# Fitting a nanobody to a helical patch on a DUF7793 protein

How does a binder grip a surface that mixes small, nonpolar side chains with charged ones? This site on a DUF7793 domain-containing protein from Arthrobacter is mostly helical, with glycines, alanines and an isoleucine lying among threonines, lysines, a glutamate and an arginine. A nanobody must cover the nonpolar surface without leaving polar groups stripped of both water and partners.

Target sequence: MVDSAVPIPDETATAADDCVSEPRESHAEVYQDDGHVTIVLPAGEVITGGIAAQAAKEFEGLAGTGFSPLLLELTGVESLTRTARKIFGAARNASAVAVVGSSQVDRVIANFLLGGDLPPCPTRYFSSKSDALNWLRGKAR

Starting nanobody: DVQLQESGGGLVQAGGSLRLSCAASGSISSFHLVGWWRQAPGKEREFVARIFSWGSTELADSVKGRFTISIDSAENTLALQMNRLKPEDTAVYYCFADEDSGYWGQGTQVTVSS

Predicted structure:
Amino acid sequence: MVDSAVPIPDETATAADDCVSEPRESHAEVYQDDGHVTIVLPAGEVITGGIAAQAAKEFEGLAGTGFSPLLLELTGVESLTRTARKIFGAARNASAVAVVGSSQVDRVIANFLLGGDLPPCPTRYFSSKSDALNWLRGKAR
Amino acid sequence: DVQLQESGGGLVQAGGSLRLSCAASGSISSFHLVGWWRQAPGKEREFVARIFSWGSTELADSVKGRFTISIDSAENTLALQMNRLKPEDTAVYYCFADEDSGYWGQGTQVTVSS
Repeated sequence: MVDSAVPIPDETATAADDCVSEPRESHAEVYQDDGHVTIVLPAGEVITGGIAAQAAKEFEGLAGTGFSPLLLELTGVESLTRTARKIFGAARNASAVAVVGSSQVDRVIANFLLGGDLPPCPTRYFSSKSDALNWLRGKAR
Repeated sequence: DVQLQESGGGLVQAGGSLRLSCAASGSISSFHLVGWWRQAPGKEREFVARIFSWGSTELADSVKGRFTISIDSAENTLALQMNRLKPEDTAVYYCFADEDSGYWGQGTQVTVSS
């Protein structure tokens, strides 16, 4: 949206940089669950280095100086850039990573992710969130 | 289009030190990651060290304890301090920066004589 560099008021004030219609930055949801951290990647989006960096920063903040199991939900994402793969593969605060998708496309994207440099911890793809959570809990072994 | 220029390479005896620098035409802190790779004659280019935009660093196992990577925000440069150099560290060292497009410098030669 425009402003006076020069813009036309009013149609949409919301709000900047480009056409500032309520621009939404795509980002991952990252939060502490019971016994693990969950990252939910935005469905329908290309997962860029920027999204991955934001997720990694928040994961490190939640894991602190220790290690945390990680549930990574990539269900429905459009694709994953090589930079995002590099960033996810550099995680060092994960004690285990369960990657969750539901479709065959999700499995292909997960295989691309898991075919790069992996964190030094167990990692595995699941087509069921409940199976992933069970695995994460048991992977304390 | 980002321009990267390395400097600081040269000839050094084993056990010595060198400091490489990489200047960027844009703000170096704006990249998702910046780092150093190297390529010895007849070998594939290999990872040496990198810094991610949130501050985490990673070094290859072969250089841990000997090399340190840092960003000098005032000079807008990426640096690689290389101590206790070995002949096996002989290579062309490349600066790399990535914001979903990767950019490479031209490289600087480091030669470690025994």

Every structure and binding outcome here is computed, and none is measured. Residues are numbered sequentially along each chain, not by an antibody scheme. Target residues are always identified as such, and all others belong to the nanobody, whose binding loops are CDR1, CDR2 and CDR3. Each mutant is made from and compared with the running best, initially the starting nanobody.

## Mutant 1

What happens with H32F in CDR1 and D98G in CDR3?

Result: The pair is predicted to impair binding severely. Originally, H32 hydrogen-bonds to the backbone of target G50, while D98 hydrogen-bonds to target T83 and forms a salt bridge with target K86. Neither phenylalanine nor glycine can supply those side-chain bonds, and the mutant has no reliable placement. Either mutation could be responsible.

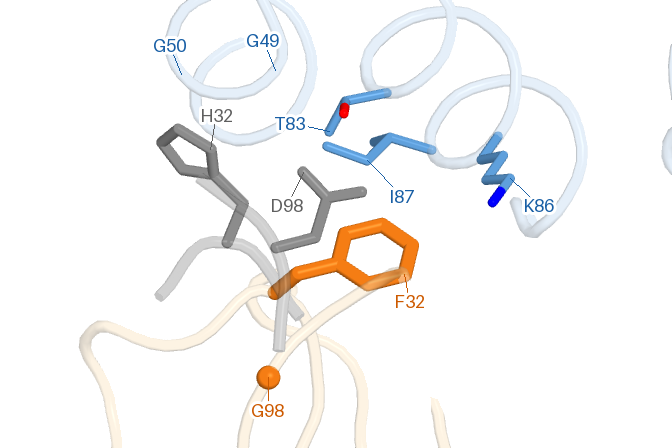
H32F and D98G are shown with old side chains in gray, new ones in orange, and target G50, T83 and K86 in blue. Throughout, dashed lines are the polar contacts of just the one model drawn; the text goes by what most predictions agree on, which may be fewer bonds.

## Mutant 2

How does H32N fare alongside W54E in CDR2?

Result: This mutant is predicted to bind far more weakly. W54 lies against target A53, A56, K57 and I87 and hydrogen-bonds to target E60. Glutamate removes that broad ring and may repel target E60, while asparagine may not reach the backbone partner of H32. These are inferences, since no dependable complex emerges.

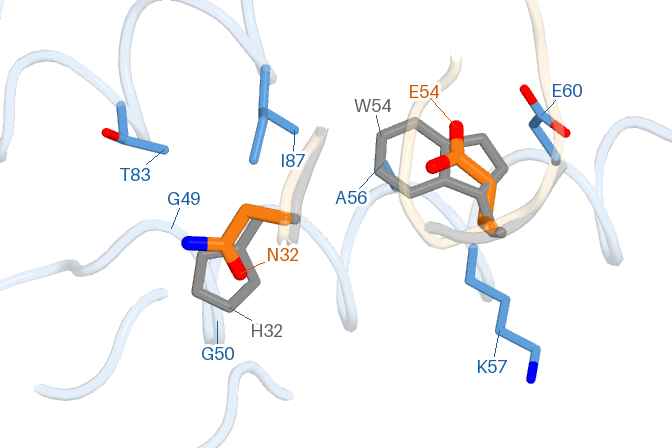
H32N and W54E are overlaid on the earlier pose near target G50, K57 and E60.

## Mutant 3

What does D100Q in CDR3 do alone?

Result: It is predicted to be highly damaging. D100 contacts target T48 and T83 and hydrogen-bonds to target T81 and the backbone of target G49. With the longer, neutral glutamine, the binding geometry becomes uncertain. A negative charge plausibly suits this spot, where a target helix begins and backbone NH groups are likely to be exposed.

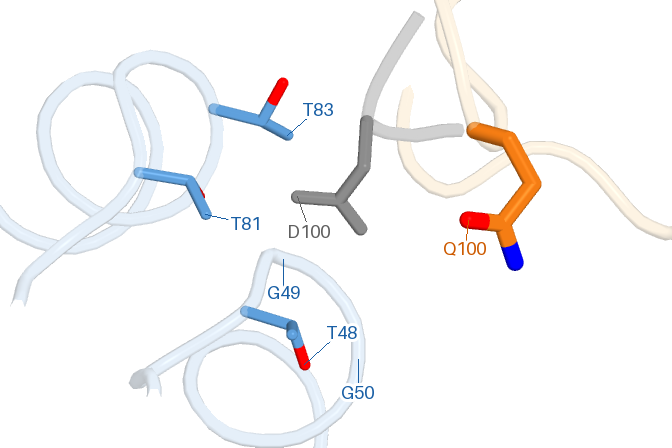
D100Q is overlaid on the earlier pose beside target T48, G49 and T81.

## Mutant 4

What follows from combining D98I and D100E in CDR3?

Result: The combination is predicted to improve binding greatly and becomes the running best. I98 trades aspartate's hydrogen bond and salt bridge for packing against target T83, K86 and I87. E100 stays acidic but only grazes target T83.

The nanobody also shifts. H32 loses its backbone hydrogen bond but settles against target G50 and A53, framework residue W37 meets target K86, and W54 leaves target I87. Isoleucine probably suits the hydrocarbon portions of its neighbors, although neither mutation can be credited alone.

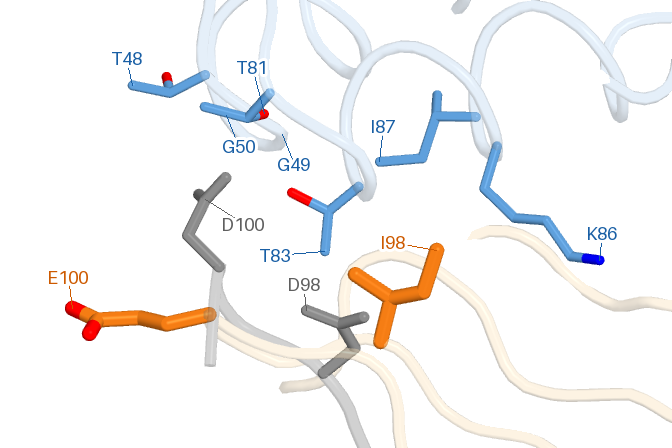
D98I and D100E appear with target T48, G49, T83, K86 and I87.

## Mutant 5

How does CDR2 respond to S56Y and E58W?

Result: The mutant is far inferior by the score. In the running best, S56 hydrogen-bonds to target E60 and E58 rests against target R92. Two large aromatic rings may crowd this polar region, but without a trustworthy arrangement of the chains, the cause remains open.

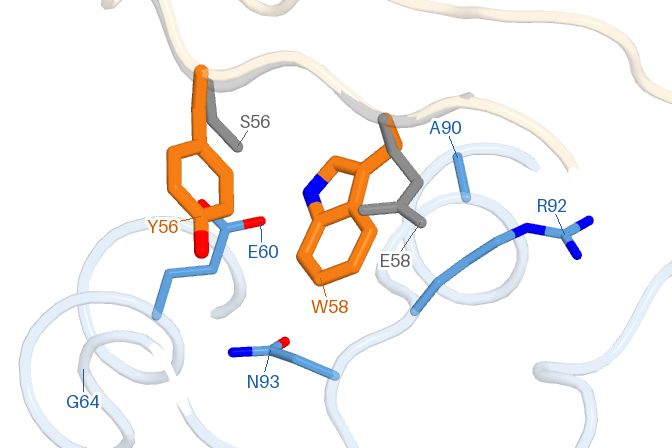
S56Y and E58W are superimposed on the earlier pose near target E60, R92 and N93.

## Mutant 6

What is the effect of I98L with E99G in CDR3?

Result: Much weaker binding is predicted. L98 still meets target T83 and K86 but misses target I87. G99 brushes target T83, whereas E99 has no steady partner. Several packing contacts disappear elsewhere, though E58 gains a salt bridge with target R92. Leucine's different branching may fit less well, and glycine may loosen the loop, but the effects are not separated.

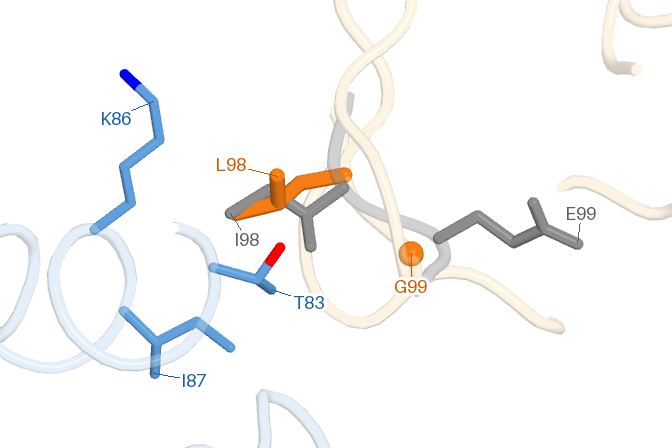
I98L and E99G are shown beside target T83, K86 and I87.

## Mutant 7

What comes of H32Y in CDR1 plus E100M in CDR3?

Result: Together they are predicted to be very damaging. H32 nestles against target G50, A53 and I87, where tyrosine may be too large. E100 makes only glancing contact with target T83, but methionine removes its charge. The mutant cannot be placed reliably, so both explanations are tentative.

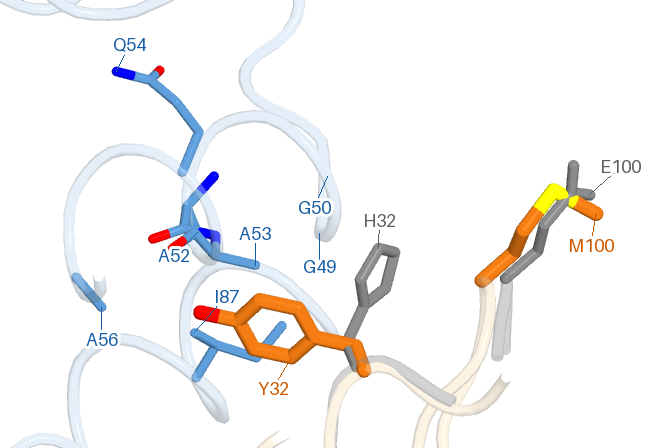
H32Y and E100M are laid onto the earlier pose near target G49, G50, A53 and I87.

## Mutant 8

How do E58H in CDR2 and E99S in CDR3 affect binding?

Result: The mutant is predicted to bind more tightly, and both mutations join the running best. H58 keeps glutamate's contact with target R92 and adds a hydrogen bond to it. S99 lightly touches target G49 and T83, replacing a residue with no consistent contact. The new bond or the removal of acidic groups may outweigh losses elsewhere, including a salt bridge between R50 and target E60.

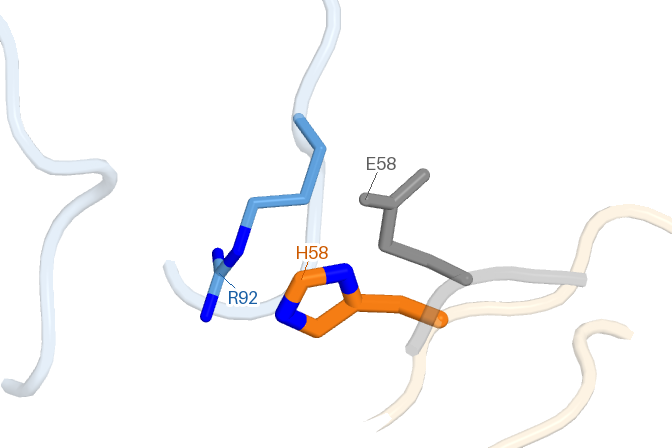
E58H is shown next to target R92.

## Mutant 9

What does G102E contribute in CDR3?

Result: This single mutation is predicted to be advantageous and is carried forward. Glycine only skims target T83, whereas glutamate lies along target K86 and forms a salt bridge with it. Elsewhere, L33 gains contact with target A90, E100 meets target T48, and the S99 backbone hydrogen-bonds to target T83. A likely benefit is that the target lysine regains an acidic partner while position 98 stays nonpolar.

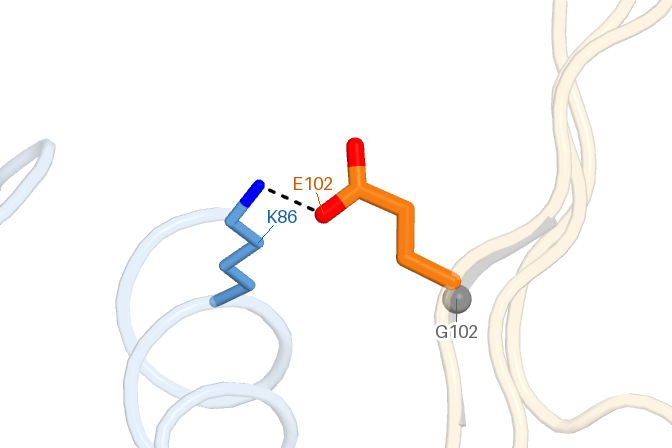
G102E is shown next to target K86.

## Mutant 10

What happens when CDR2 carries F52L?

Result: The mutation is predicted to impair binding sharply. F52 covers target A90 and A91, but leucine reaches only the former. L33 also loses target A90, I98 loses target I87, and R50 approaches the like charge of target R92. The flat ring seems to cover the alanines and support neighboring contacts in a way that leucine cannot.

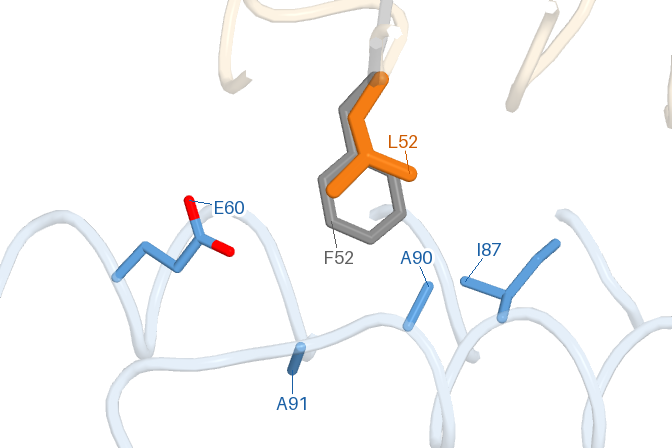
F52L appears with target I87, A90 and A91.

## Mutant 11

How does the CDR2 pair F52V and S56Y compare?

Result: It is much inferior by the score. Valine scarcely reaches target A90 and leaves target A91. Y56 replaces serine's hydrogen bond to target E60 with packing and bonds instead to target N93. E102 gains a salt bridge with target R82, but R50 again nears target R92. Losing the ring at position 52 is a plausible cause, although tyrosine may contribute.

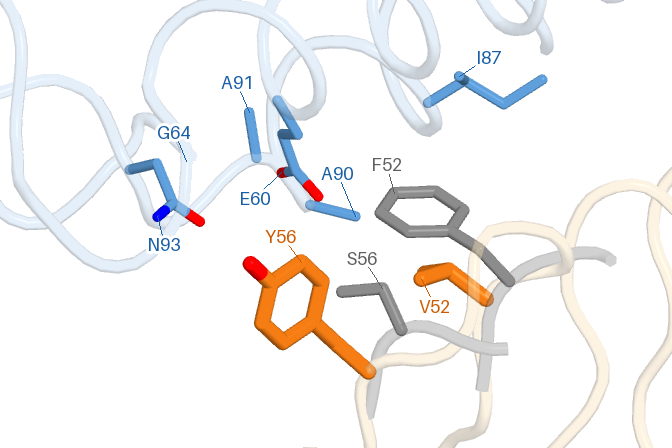
F52V and S56Y appear with target E60, A90, A91 and N93.

## Mutant 12

What do F52L in CDR2 and I98L in CDR3 do together?

Result: The nanobody is predicted to bind much more weakly. Its pose shifts, L52 retains only a faint contact with target A90, and L98 again misses target I87. Both replacements remain hydrophobic, suggesting that shape matters. Because F52L alone is predicted to be very damaging, the cost of I98L remains unclear.

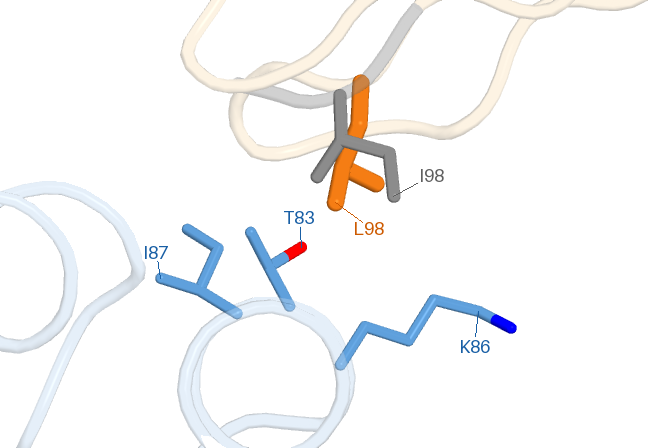
I98L is shown beside target T83, K86 and I87.

## Mutant 13

What follows from L33N in CDR1 and R50Q in CDR2?

Result: The pair is predicted to impair binding. N33 gives up leucine's contact with target A90 and merely grazes target I87. Q50 preserves arginine's hydrogen bond to the backbone of target A90, but F52 loses target A91 and framework residue R45 nears the positive target K86. Poorer coverage of the alanines may explain the decline, with neither mutation isolated.

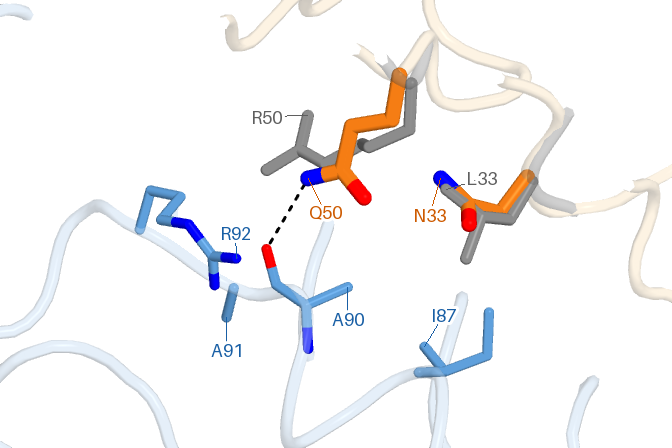
L33N and R50Q are drawn with target I87, A90, A91 and R92.

## Mutant 14

How does F52I in CDR2 fare with S99M in CDR3?

Result: The combination is predicted to be severely damaging. Beforehand, F52 spans target A90 and A91 and the S99 backbone bonds to target T83; afterward, no convincing complex is found. The outcome fits a preference for a ring at position 52, though methionine's share is unknown.

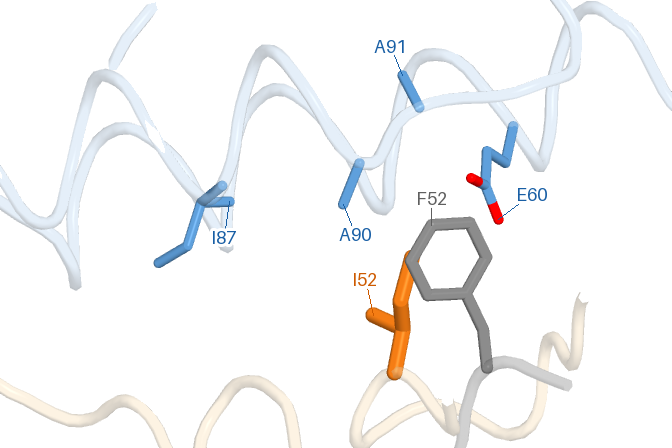
F52I is drawn with target I87, A90 and A91.

## Mutant 15

What is the effect of I98W in CDR3?

Result: Far weaker binding is predicted. Isoleucine fits against target T83, K86 and I87, while tryptophan leaves the nanobody's position unresolved. Its rigid double ring is probably too bulky for this part of the helix.

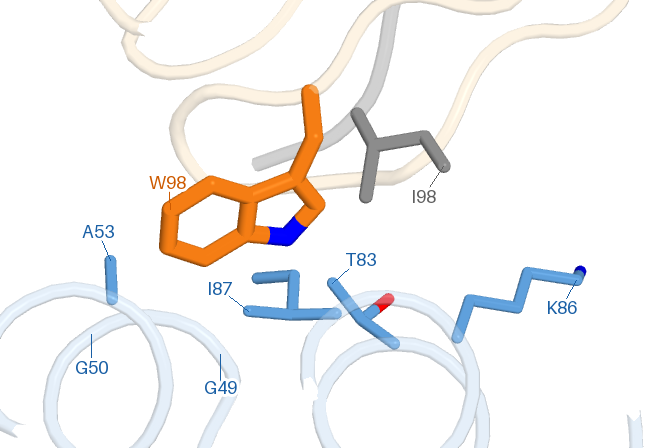
I98W is shown near target T83, K86 and I87.

## Mutant 16

What happens with L33M in CDR1 and S99L in CDR3?

Result: The pair is predicted to be tolerated, with about the same binding, and the running best stands. Methionine keeps leucine's contact with target A90. L99 lacks the backbone hydrogen bond to target T83, and I98 and E100 lose some packing. Those interactions are apparently dispensable here or offset in ways the contacts do not show.

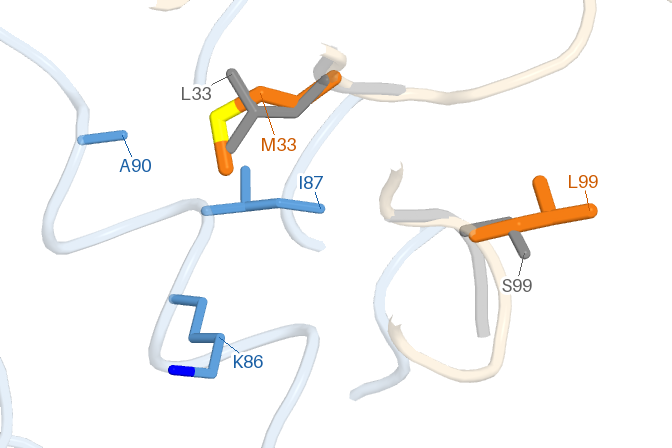
L33M and S99L appear with target K86, I87 and A90.

## Mutant 17

What does W54E in CDR2 do on its own?

Result: It is predicted to impair binding greatly. W54 spreads across target A53, A56, K57 and E60 and hydrogen-bonds to the last of these. With glutamate, no reliable binding arrangement remains. The likely reasons are the lost nonpolar surface and a negative charge facing target E60 in place of a hydrogen-bond donor.

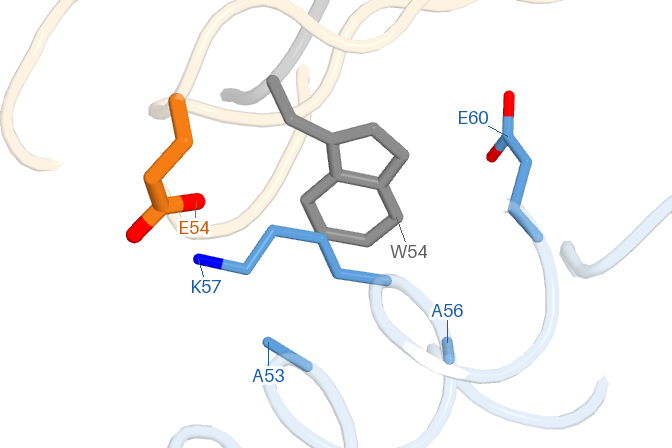
W54E is shown with target A53, A56, K57 and E60.

## The overall best

Mutant 9 is the best of the series and is far superior to the start by the score. It carries E58H, D98I, E99S, D100E and G102E, and its interface is predicted with confidence.

Final sequence: DVQLQESGGGLVQAGGSLRLSCAASGSISSFHLVGWWRQAPGKEREFVARIFSWGSTHLADSVKGRFTISIDSAENTLALQMNRLKPEDTAVYYCFAISESEYWGQGTQVTVSS

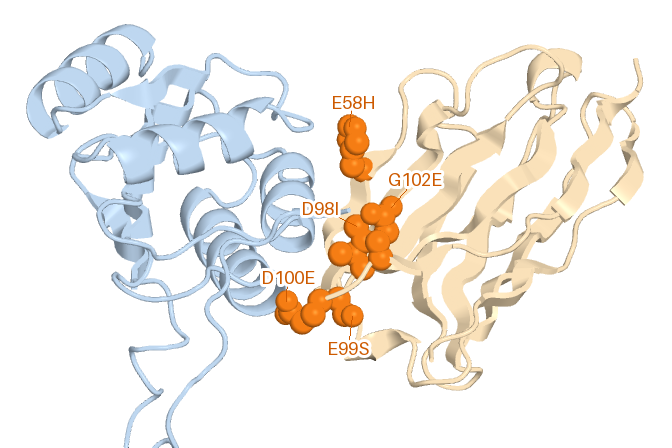
The whole complex shows the target in pale blue and the nanobody in pale orange, with side chains that differ from the start as orange spheres.

## What this target wants from a binder

The predictions favor aromatic rings over the target's alanines: F52 on target A90 and A91, and W54 on target A53 and A56, with a hydrogen bond to target E60. In CDR3, they favor isoleucine at 98 against target T83, K86 and I87, with glutamate at 102 pairing with the lysine. An acid also appears preferable at 100, where the final glutamate bonds to the backbone of target G49 and G50.

Evidence for the surrounding positions is less direct because their mutations come in pairs. The best design has compact H32 bonding to the backbone of target G50, small polar S56 bonding to target E60, and H58 against target R92. Position 33 accepts leucine or methionine beside target A90, and position 99 accepts serine or leucine.

The predictions argue against aliphatic replacements at 52, an acid at 54, tryptophan at 98 and glutamine at 100. More tentatively, they disfavor leucine at 98 and larger rings at 32, 56 and 58. Overall, they favor nonpolar side chains of closely matched shape, bordered by partners for the target's charges and exposed backbone.